# Side-chain swaps in a minibinder against a Nocardia DUF397 protein

A tyrosine on a loop was the only aromatic residue at this site on the target, a DUF397 domain-containing protein from Nocardia. Much of the rest was helical, with valines set among charged side chains.

Target sequence: MSTRFYKSSYSGANNSCVEVAHRSDGVLIQDSKYTGNRSSQPRIRVARSEWPSVLDLAVSRRSGRVGDLTVDVASDGSSILTGPSEAGDKVTLHYTPTEWDAFAKGVVDGEFDLR

Starting minibinder, 94 residues: NEEEEEEKEVLRLAKEIFNIIYRAIYILRQLRKKSGKKYKSPAFEFIKAFIMFLLGLLSSSKELRRVLRKKGMEEEFKEEIRKVEKKVKKIEKQ

Modelled complex:
Amino acid sequence: MSTRFYKSSYSGANNSCVEVAHRSDGVLIQDSKYTGNRSSQPRIRVARSEWPSVLDLAVSRRSGRVGDLTVDVASDGSSILTGPSEAGDKVTLHYTPTEWDAFAKGVVDGEFDLR
Amino acid sequence: NEEEEEEKEVLRLAKEIFNIIYRAIYILRQLRKKSGKKYKSPAFEFIKAFIMFLLGLLSSSKELRRVLRKKGMEEEFKEEIRKVEKKVKKIEKQ
Repeated sequence: MSTRFYKSSYSGANNSCVEVAHRSDGVLIQDSKYTGNRSSQPRIRVARSEWPSVLDLAVSRRSGRVGDLTVDVASDGSSILTGPSEAGDKVTLHYTPTEWDAFAKGVVDGEFDLR
Repeated sequence: NEEEEEEKEVLRLAKEIFNIIYRAIYILRQLRKKSGKKYKSPAFEFIKAFIMFLLGLLSSSKELRRVLRKKGMEEEFKEEIRKVEKKVKKIEKQ
């Protein structure tokens, strides 16, 4: 019914994290650390055809570009994701090394595969 | 110092090998999704063998074992090897 975001099983219950929601028209990525108005929460939309390549980058722990999404992984393991929102606006999301690591581990286990 | 730098490099290389293994596990899972349980593709068997080969290299390295013992990390390492083996076995059953 509504867009449902979920996180990696490798994230602790009270830990900040990468959140993902699967839609028929794309995959949405957001940051659990956001504390503002939920209706305006920044979200990056990735085309379904491009999502497997995003998962590849996460597993590889490398920087790269997939379509309009840029993934920058620093030497300490933190990451910055820059890409378009559903409306086309530029969105930037920042993840700590722990957040990105938990996401990558979930990807390895198939938790974020397309549905 | 030189010993400490050498030990850091050994641990760094081991971590890189684990990351290669994790990527290979992801590929194995994607191949299983495509082929299903009843079909044994040559690509699937190759990636599985590759994972097992890398695990063998990690398990047989005397230098890595020495550094892991010195740093008190040997049990953590053994547990990670077991986790990888379990993931591969689970994928085979899918």

The structures and outcomes described here were computed with a model, and remain plausible predictions untested by experiment.

Binder helix 1 supplied most of the starting interface. Its R23, I25 and Y26 covered a patch formed by target V59, S60, V107 and V108, while its R29 and K33 reached toward target D109 and D113. From helix 4, binder K87 met target D109 and the loop tyrosine, Y10. Each round began from the best design so far, called the parent.

## Round 1: Y26F/R29A

Predicted affinity decreased with Y26F/R29A. Binder Y26 had rested on target V59 and V107, and binder R29 had hydrogen-bonded to the backbone of target V108. Alanine cannot make that side-chain bond, and phenylalanine lacks tyrosine's hydroxyl. Either loss may have mattered, but the variant could not be placed reliably on the target.

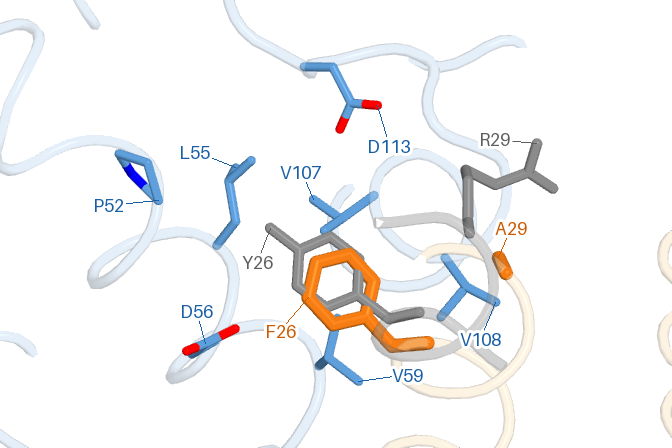
Y26F/R29A near target D56, V59, V107 and V108, with old side chains in gray, new ones in orange and target residues in blue. Dashes in these pictures mark polar contacts in a single prediction; only those that persist from model to model count as bonds in the text.

## Round 2: N19R/I25Y

N19R/I25Y scored about level with the parent, which was kept. Binder N19 had lacked a steady partner, and arginine there lay near the like charge of target R61. Tyrosine at binder position 25 leaned on target V108 as isoleucine had, suggesting room for a larger residue. Elsewhere, binder R29 gained a salt bridge to target D113, while binder Y26 lost touch with target V107.

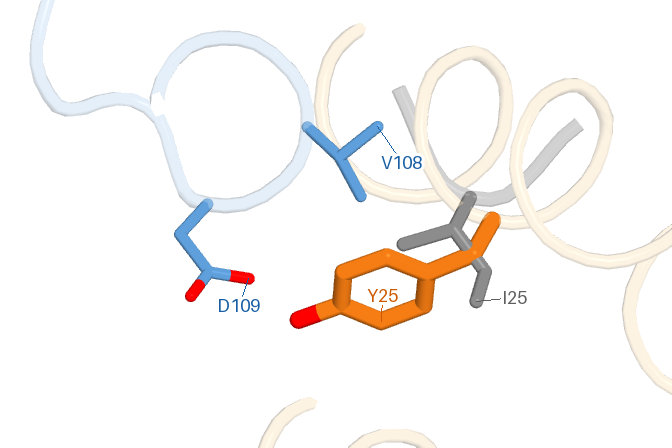
I25Y beside target V108 and D109.

## Round 3: K33H/K87Y

The K33H/K87Y variant was expected to be a weaker binder. The swaps removed lysines that had formed salt bridges with target D113 and D109, and no dependable binding mode emerged. Histidine and tyrosine are largely uncharged, so they probably suited this acidic edge less well.

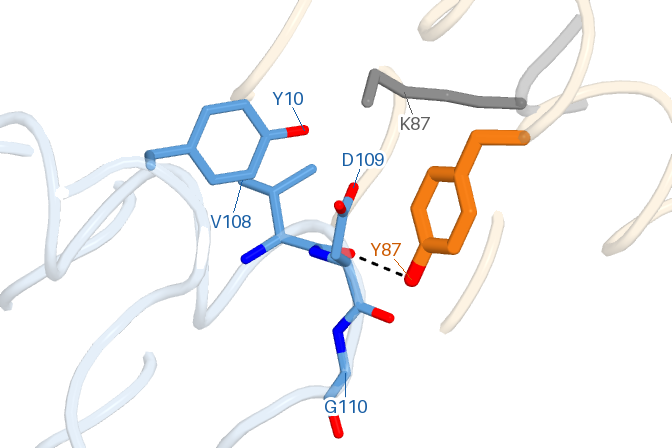
K87Y with target Y10, V108, D109 and G110.

## Round 4: R23K/Y26R

R23K/Y26R was predicted to diminish binding. Both original residues had lain against target V59, whereas the variant's position was uncertain. Lysine preserved the charge at binder position 23, so trading an aromatic ring for a charge beside the target's valines seemed the likelier cause.

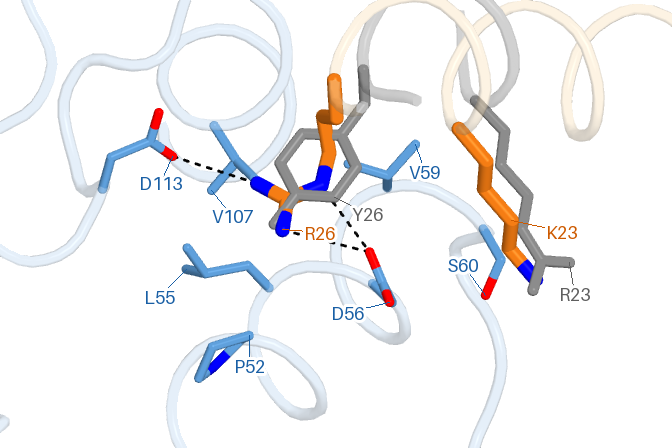
R23K/Y26R near target D56, V59, S60 and V107.

## Round 5: I20K/R23F

With I20K/R23F, predicted affinity increased, and the variant became the parent. Binder position 20 had no lasting target contact before or after. Binder F23 covered target V59 and S60 as arginine had, and a nonpolar ring plausibly suited the valine better, although the swaps were not tested separately.

In the new parent, binder Y26 also packed against target D56 and hydrogen-bonded to it. Binder R29 exchanged its packing on target D109 for a salt bridge with target D113.

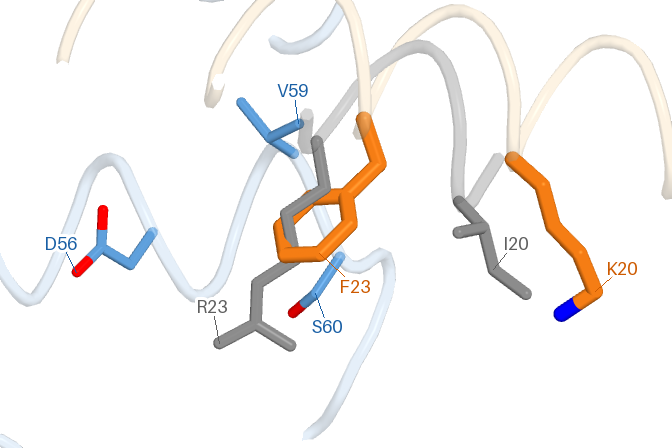
I20K/R23F with target D56, V59 and S60.

## Round 6: Y26R/R29E

Y26R/R29E scored far below the new parent. No convincing complex was modelled, but the old contacts suggested why. The ring lying on the target's valines was gone, and glutamate put a negative charge where binder R29 had paired with target D113.

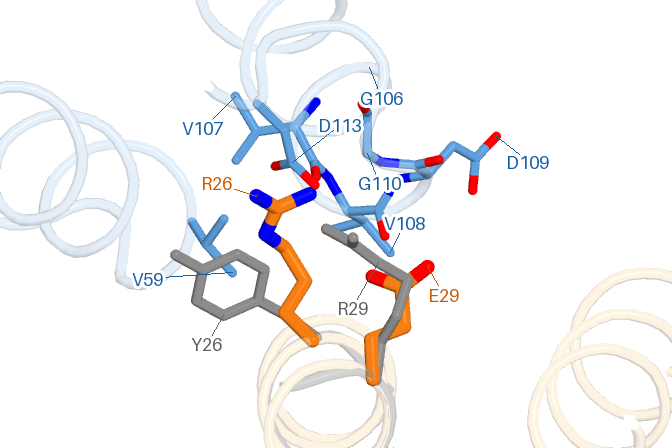
Y26R/R29E laid onto the parent's pose, near target V59, V107, V108 and D113.

## Round 7: F23K/Y26R

Predicted affinity fell sharply with F23K/Y26R. The binder's neighbouring rings had shared target V59, and their replacements found no clear placement. Covering a valine with charged groups means stripping water from them for little return, which may explain the loss.

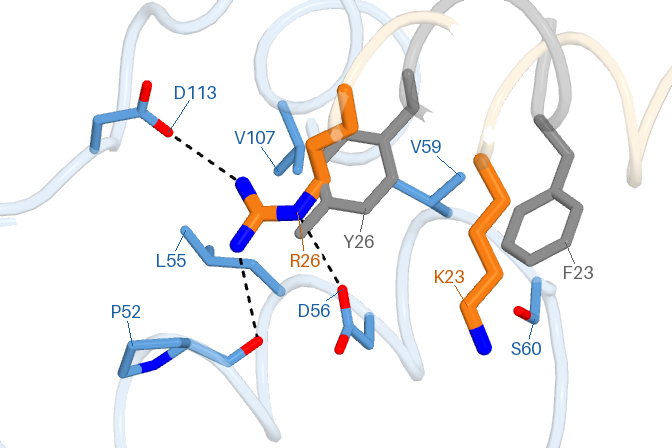
F23K/Y26R near target D56, V59, S60 and V107.

## Round 8: Y22W/R29Y

Y22W/R29Y was expected to make a much weaker binder. Binder Y22 had only grazed target V59, R61, K105 and V108, whereas binder R29 had held the target's V108 backbone and D113. Tyrosine could not replace that salt bridge. With the variant's pose unresolved, the tryptophan's own effect could not be read.

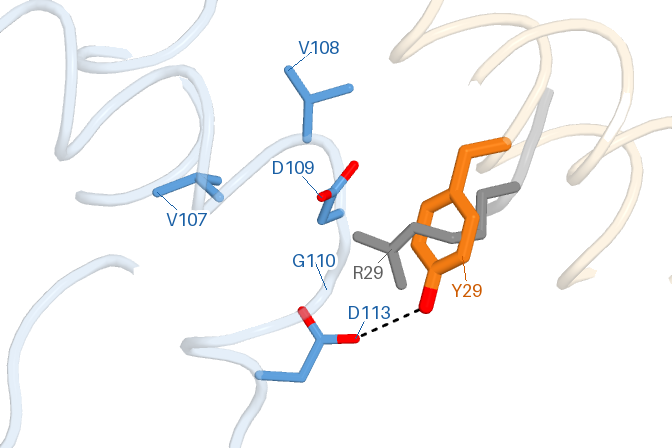
R29Y beside target V108, D109 and D113.

## Round 9: I25W/Y26R

A large decrease in predicted affinity followed I25W/Y26R. Binder I25 and Y26 had both contacted target V108, and the new contacts could not be established. Tryptophan may have been too bulky, but the apparent tolerance for tyrosine at position 25 in round 2 pointed more toward Y26R.

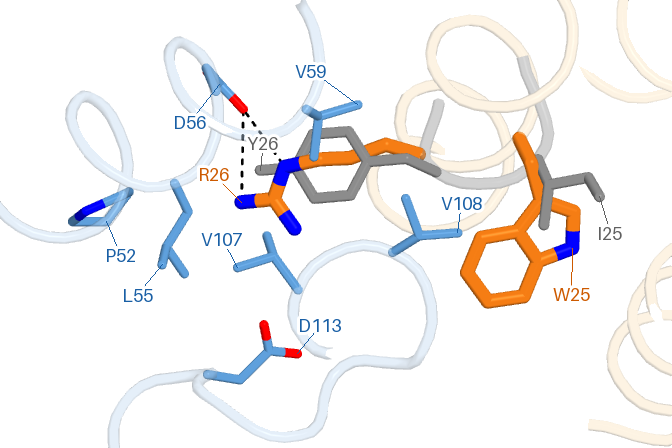
I25W/Y26R with target D56, V59, V107 and V108.

## Round 10: Y22Q/Y26F

Y22Q/Y26F was predicted to diminish binding greatly. Phenylalanine kept the ring at binder position 26 but lacked the hydroxyl for bonding to target D56, and glutamine removed the lightly engaged ring at position 22. The model gave no trustworthy arrangement, and either swap could have been responsible.

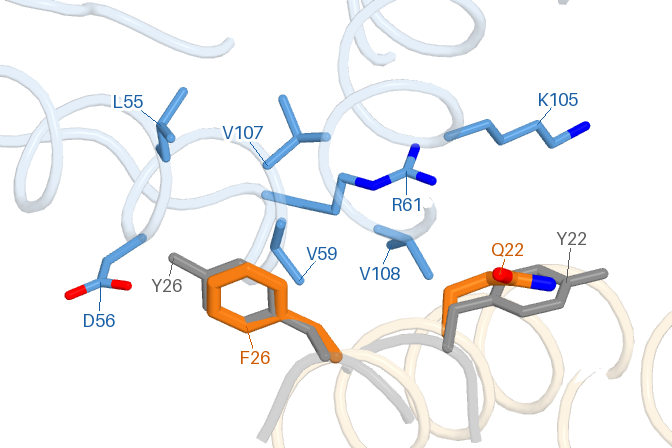
Y22Q/Y26F among target D56, V59, R61, K105 and V108.

## Round 11: F23Y/K87T

The F23Y/K87T variant scored below the parent. Binder Y23 still covered target V59 and S60 and added a hydrogen bond to target D56, but binder Y26 lost its own hold on that aspartate. Binder T87 merely brushed target D109, giving up lysine's salt bridge there and its hydrogen bond to target Y10. Binder R29 also lost its bridge to target D113. The new bond apparently did not repay these losses.

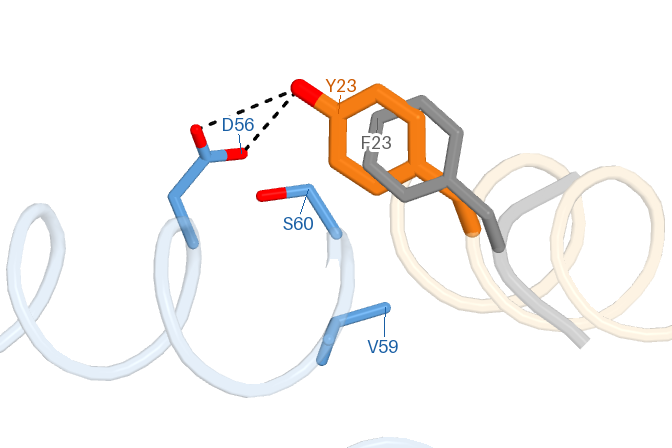
F23Y beside target D56, V59 and S60.

## Round 12: R29H/K33I

Predicted affinity dropped steeply with R29H/K33I. Both original side chains had formed salt bridges with target D113, and the variant had no well-defined pose. Shorter, largely neutral residues probably left that aspartate without a partner.

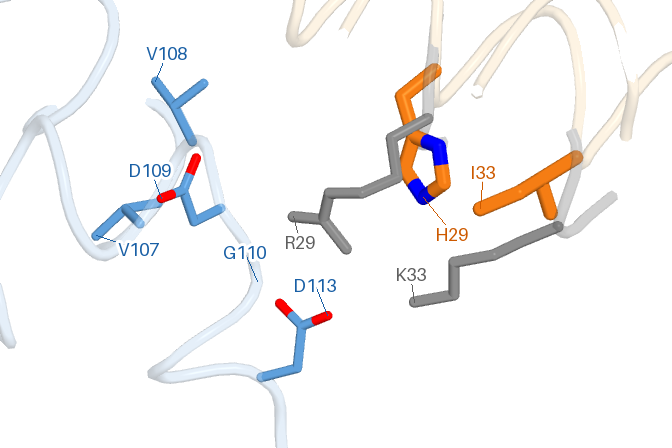
R29H/K33I near target V108, D109 and D113.

## Round 13: F23R/I25A

F23R/I25A was expected to weaken binding. It restored the starting arginine opposite target V59 and S60, and trimmed the isoleucine that had rested on target V108. Less nonpolar coverage was a reasonable explanation, though the modelled complex was too uncertain to confirm it.

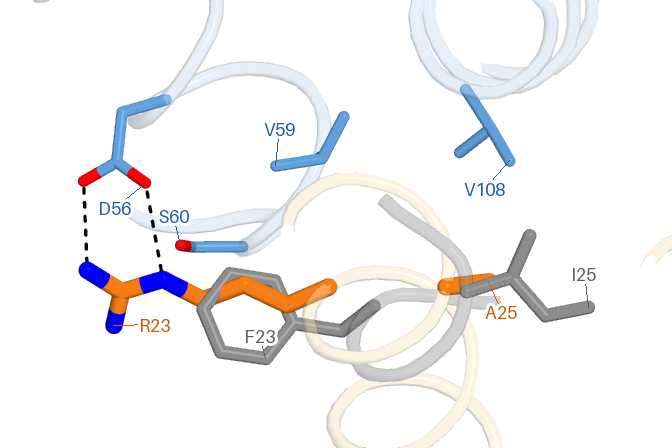
F23R/I25A with target D56, V59, S60 and V108.

## Round 14: Y26R/V88I

Y26R/V88I scored far below the parent. Binder V88, in helix 4, had made no steady target contact, and isoleucine was a mild substitute. The variant's failure to settle on the target therefore more likely reflected the loss of binder Y26, with its valine packing and its bond to target D56.

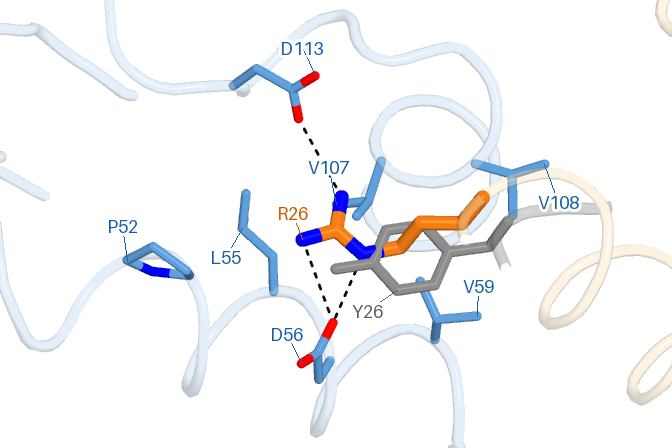
Y26R near target D56, V59, V107 and V108.

## Round 15: F23A/R29V

The pair F23A/R29V greatly decreased predicted affinity. Alanine offered little to lay over target V59, and valine had neither the reach nor the charge to pair with target D113. Both losses may have counted, and no reliable new contacts could be assigned.

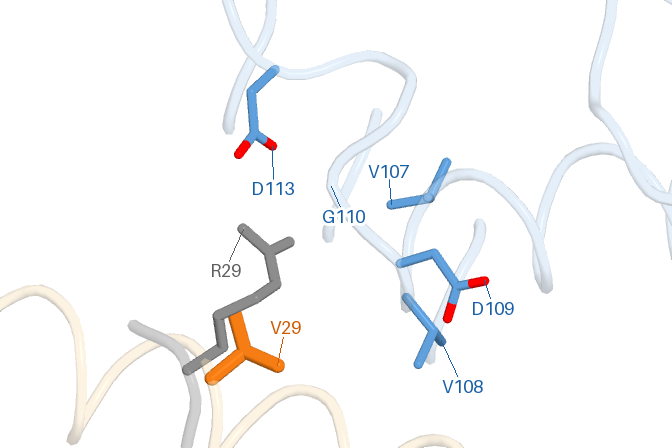
R29V beside target V108, D109 and D113.

## Round 16: F23Y/Y26R

A much weaker binder was predicted from F23Y/Y26R. Binder Y23 had reached target D56 in round 11, but here the binding mode was unclear. A tyrosine at position 23 apparently could not stand in for the one removed a helical turn away.

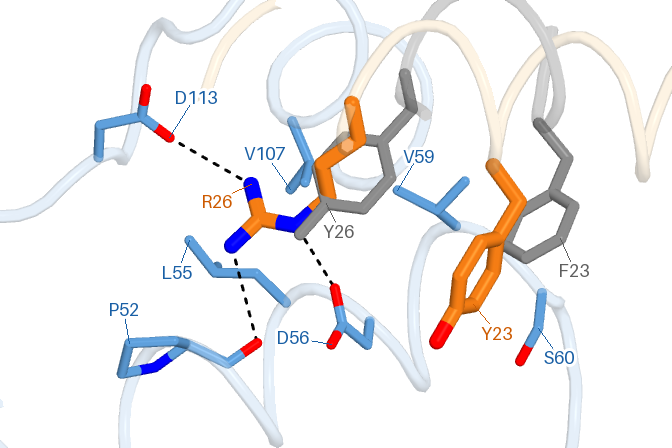
F23Y/Y26R with target D56, V59, S60 and V107.

## Round 17: F23V/Y26Q

F23V/Y26Q was predicted to diminish binding severely. Both rings over target V59 were lost, and the variant lacked a credible pose. Neither replacement was charged, which suggested that this patch needed broad aromatic surfaces and that neutrality alone was insufficient.

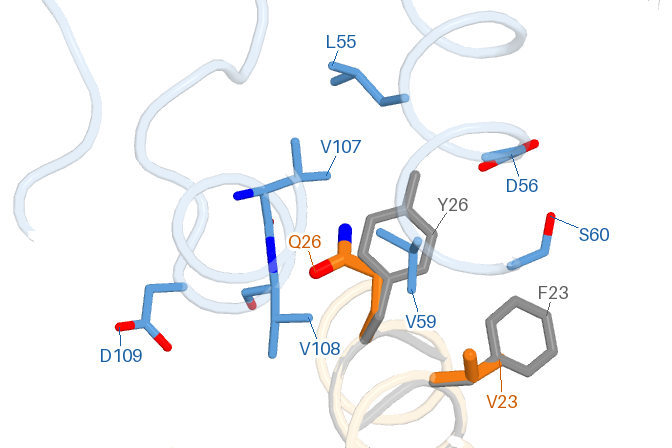
F23V/Y26Q superimposed on the parent's pose, near target D56, V59, S60 and V107.

## Round 18: V10I/Y22W

V10I/Y22W was predicted to boost binding greatly, and the variant became the parent. Binder position 10 had no steady target contact with either side chain. Where binder Y22 had only skimmed the surface, W22 packed against target Y10, K105 and V108. Binder N19 gained packing on target R61, and binder E80 formed a salt bridge with target K105, although binder K15 now lay near that same positive charge.

The larger ring probably filled space that tyrosine had left open, but a contribution from V10I could not be excluded. In hindsight, the poor result in round 8 more likely came from R29Y.

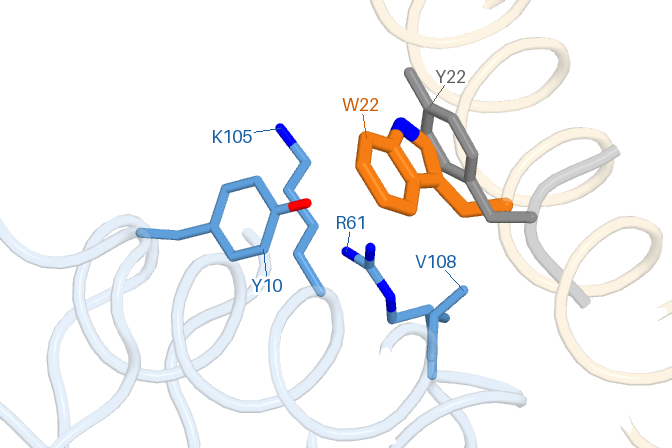
Y22W among target Y10, R61, K105 and V108.

## The final design: V10I/I20K/Y22W/R23F

The best design combined the swaps of rounds 5 and 18. It scored far above the start, and its interface was modelled with confidence.

Final sequence: NEEEEEEKEILRLAKEIFNKIWFAIYILRQLRKKSGKKYKSPAFEFIKAFIMFLLGLLSSSKELRRVLRKKGMEEEFKEEIRKVEKKVKKIEKQ

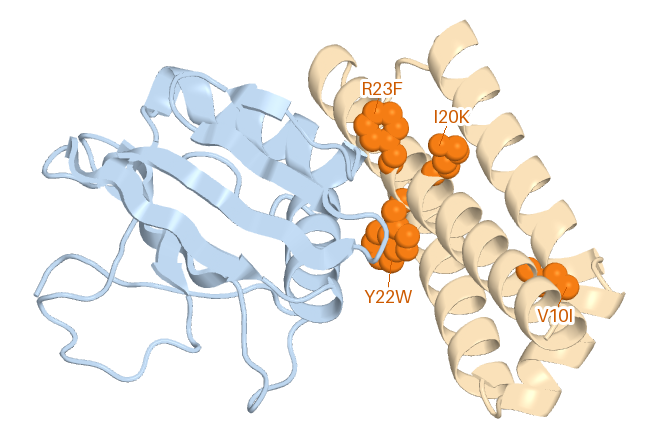
The whole final complex, with the target in pale blue, the binder in pale orange and the side chains of V10I/I20K/Y22W/R23F as orange spheres.

## What this target wants from a binder

The predictions favored an aromatic face on binder helix 1: tryptophan at 22 against target Y10, K105 and V108, phenylalanine at 23 over target V59 and S60, and tyrosine at 26 spanning the valines while bonding to target D56. At binder position 25, isoleucine or tyrosine covered target V108. V10I and I20K were carried along without evidence of a benefit of their own.

Around that core, the predictions favored complementary charges: binder K33 with target D113, binder K87 with target D109, and binder E80 with target K105. Binder K15 was more ambiguous, pairing with target D101 while close to target R61 and K105. Arginine also seemed worth keeping at binder position 29, although its contacts shifted and in the final design it only packed against target D109.

The changes to avoid, by these predictions, were small or charged residues over the valines and loss of positive charge along the acidic edge. Every variant that replaced binder Y26 or R29 scored below its parent, though paired swaps left each position's role an inference.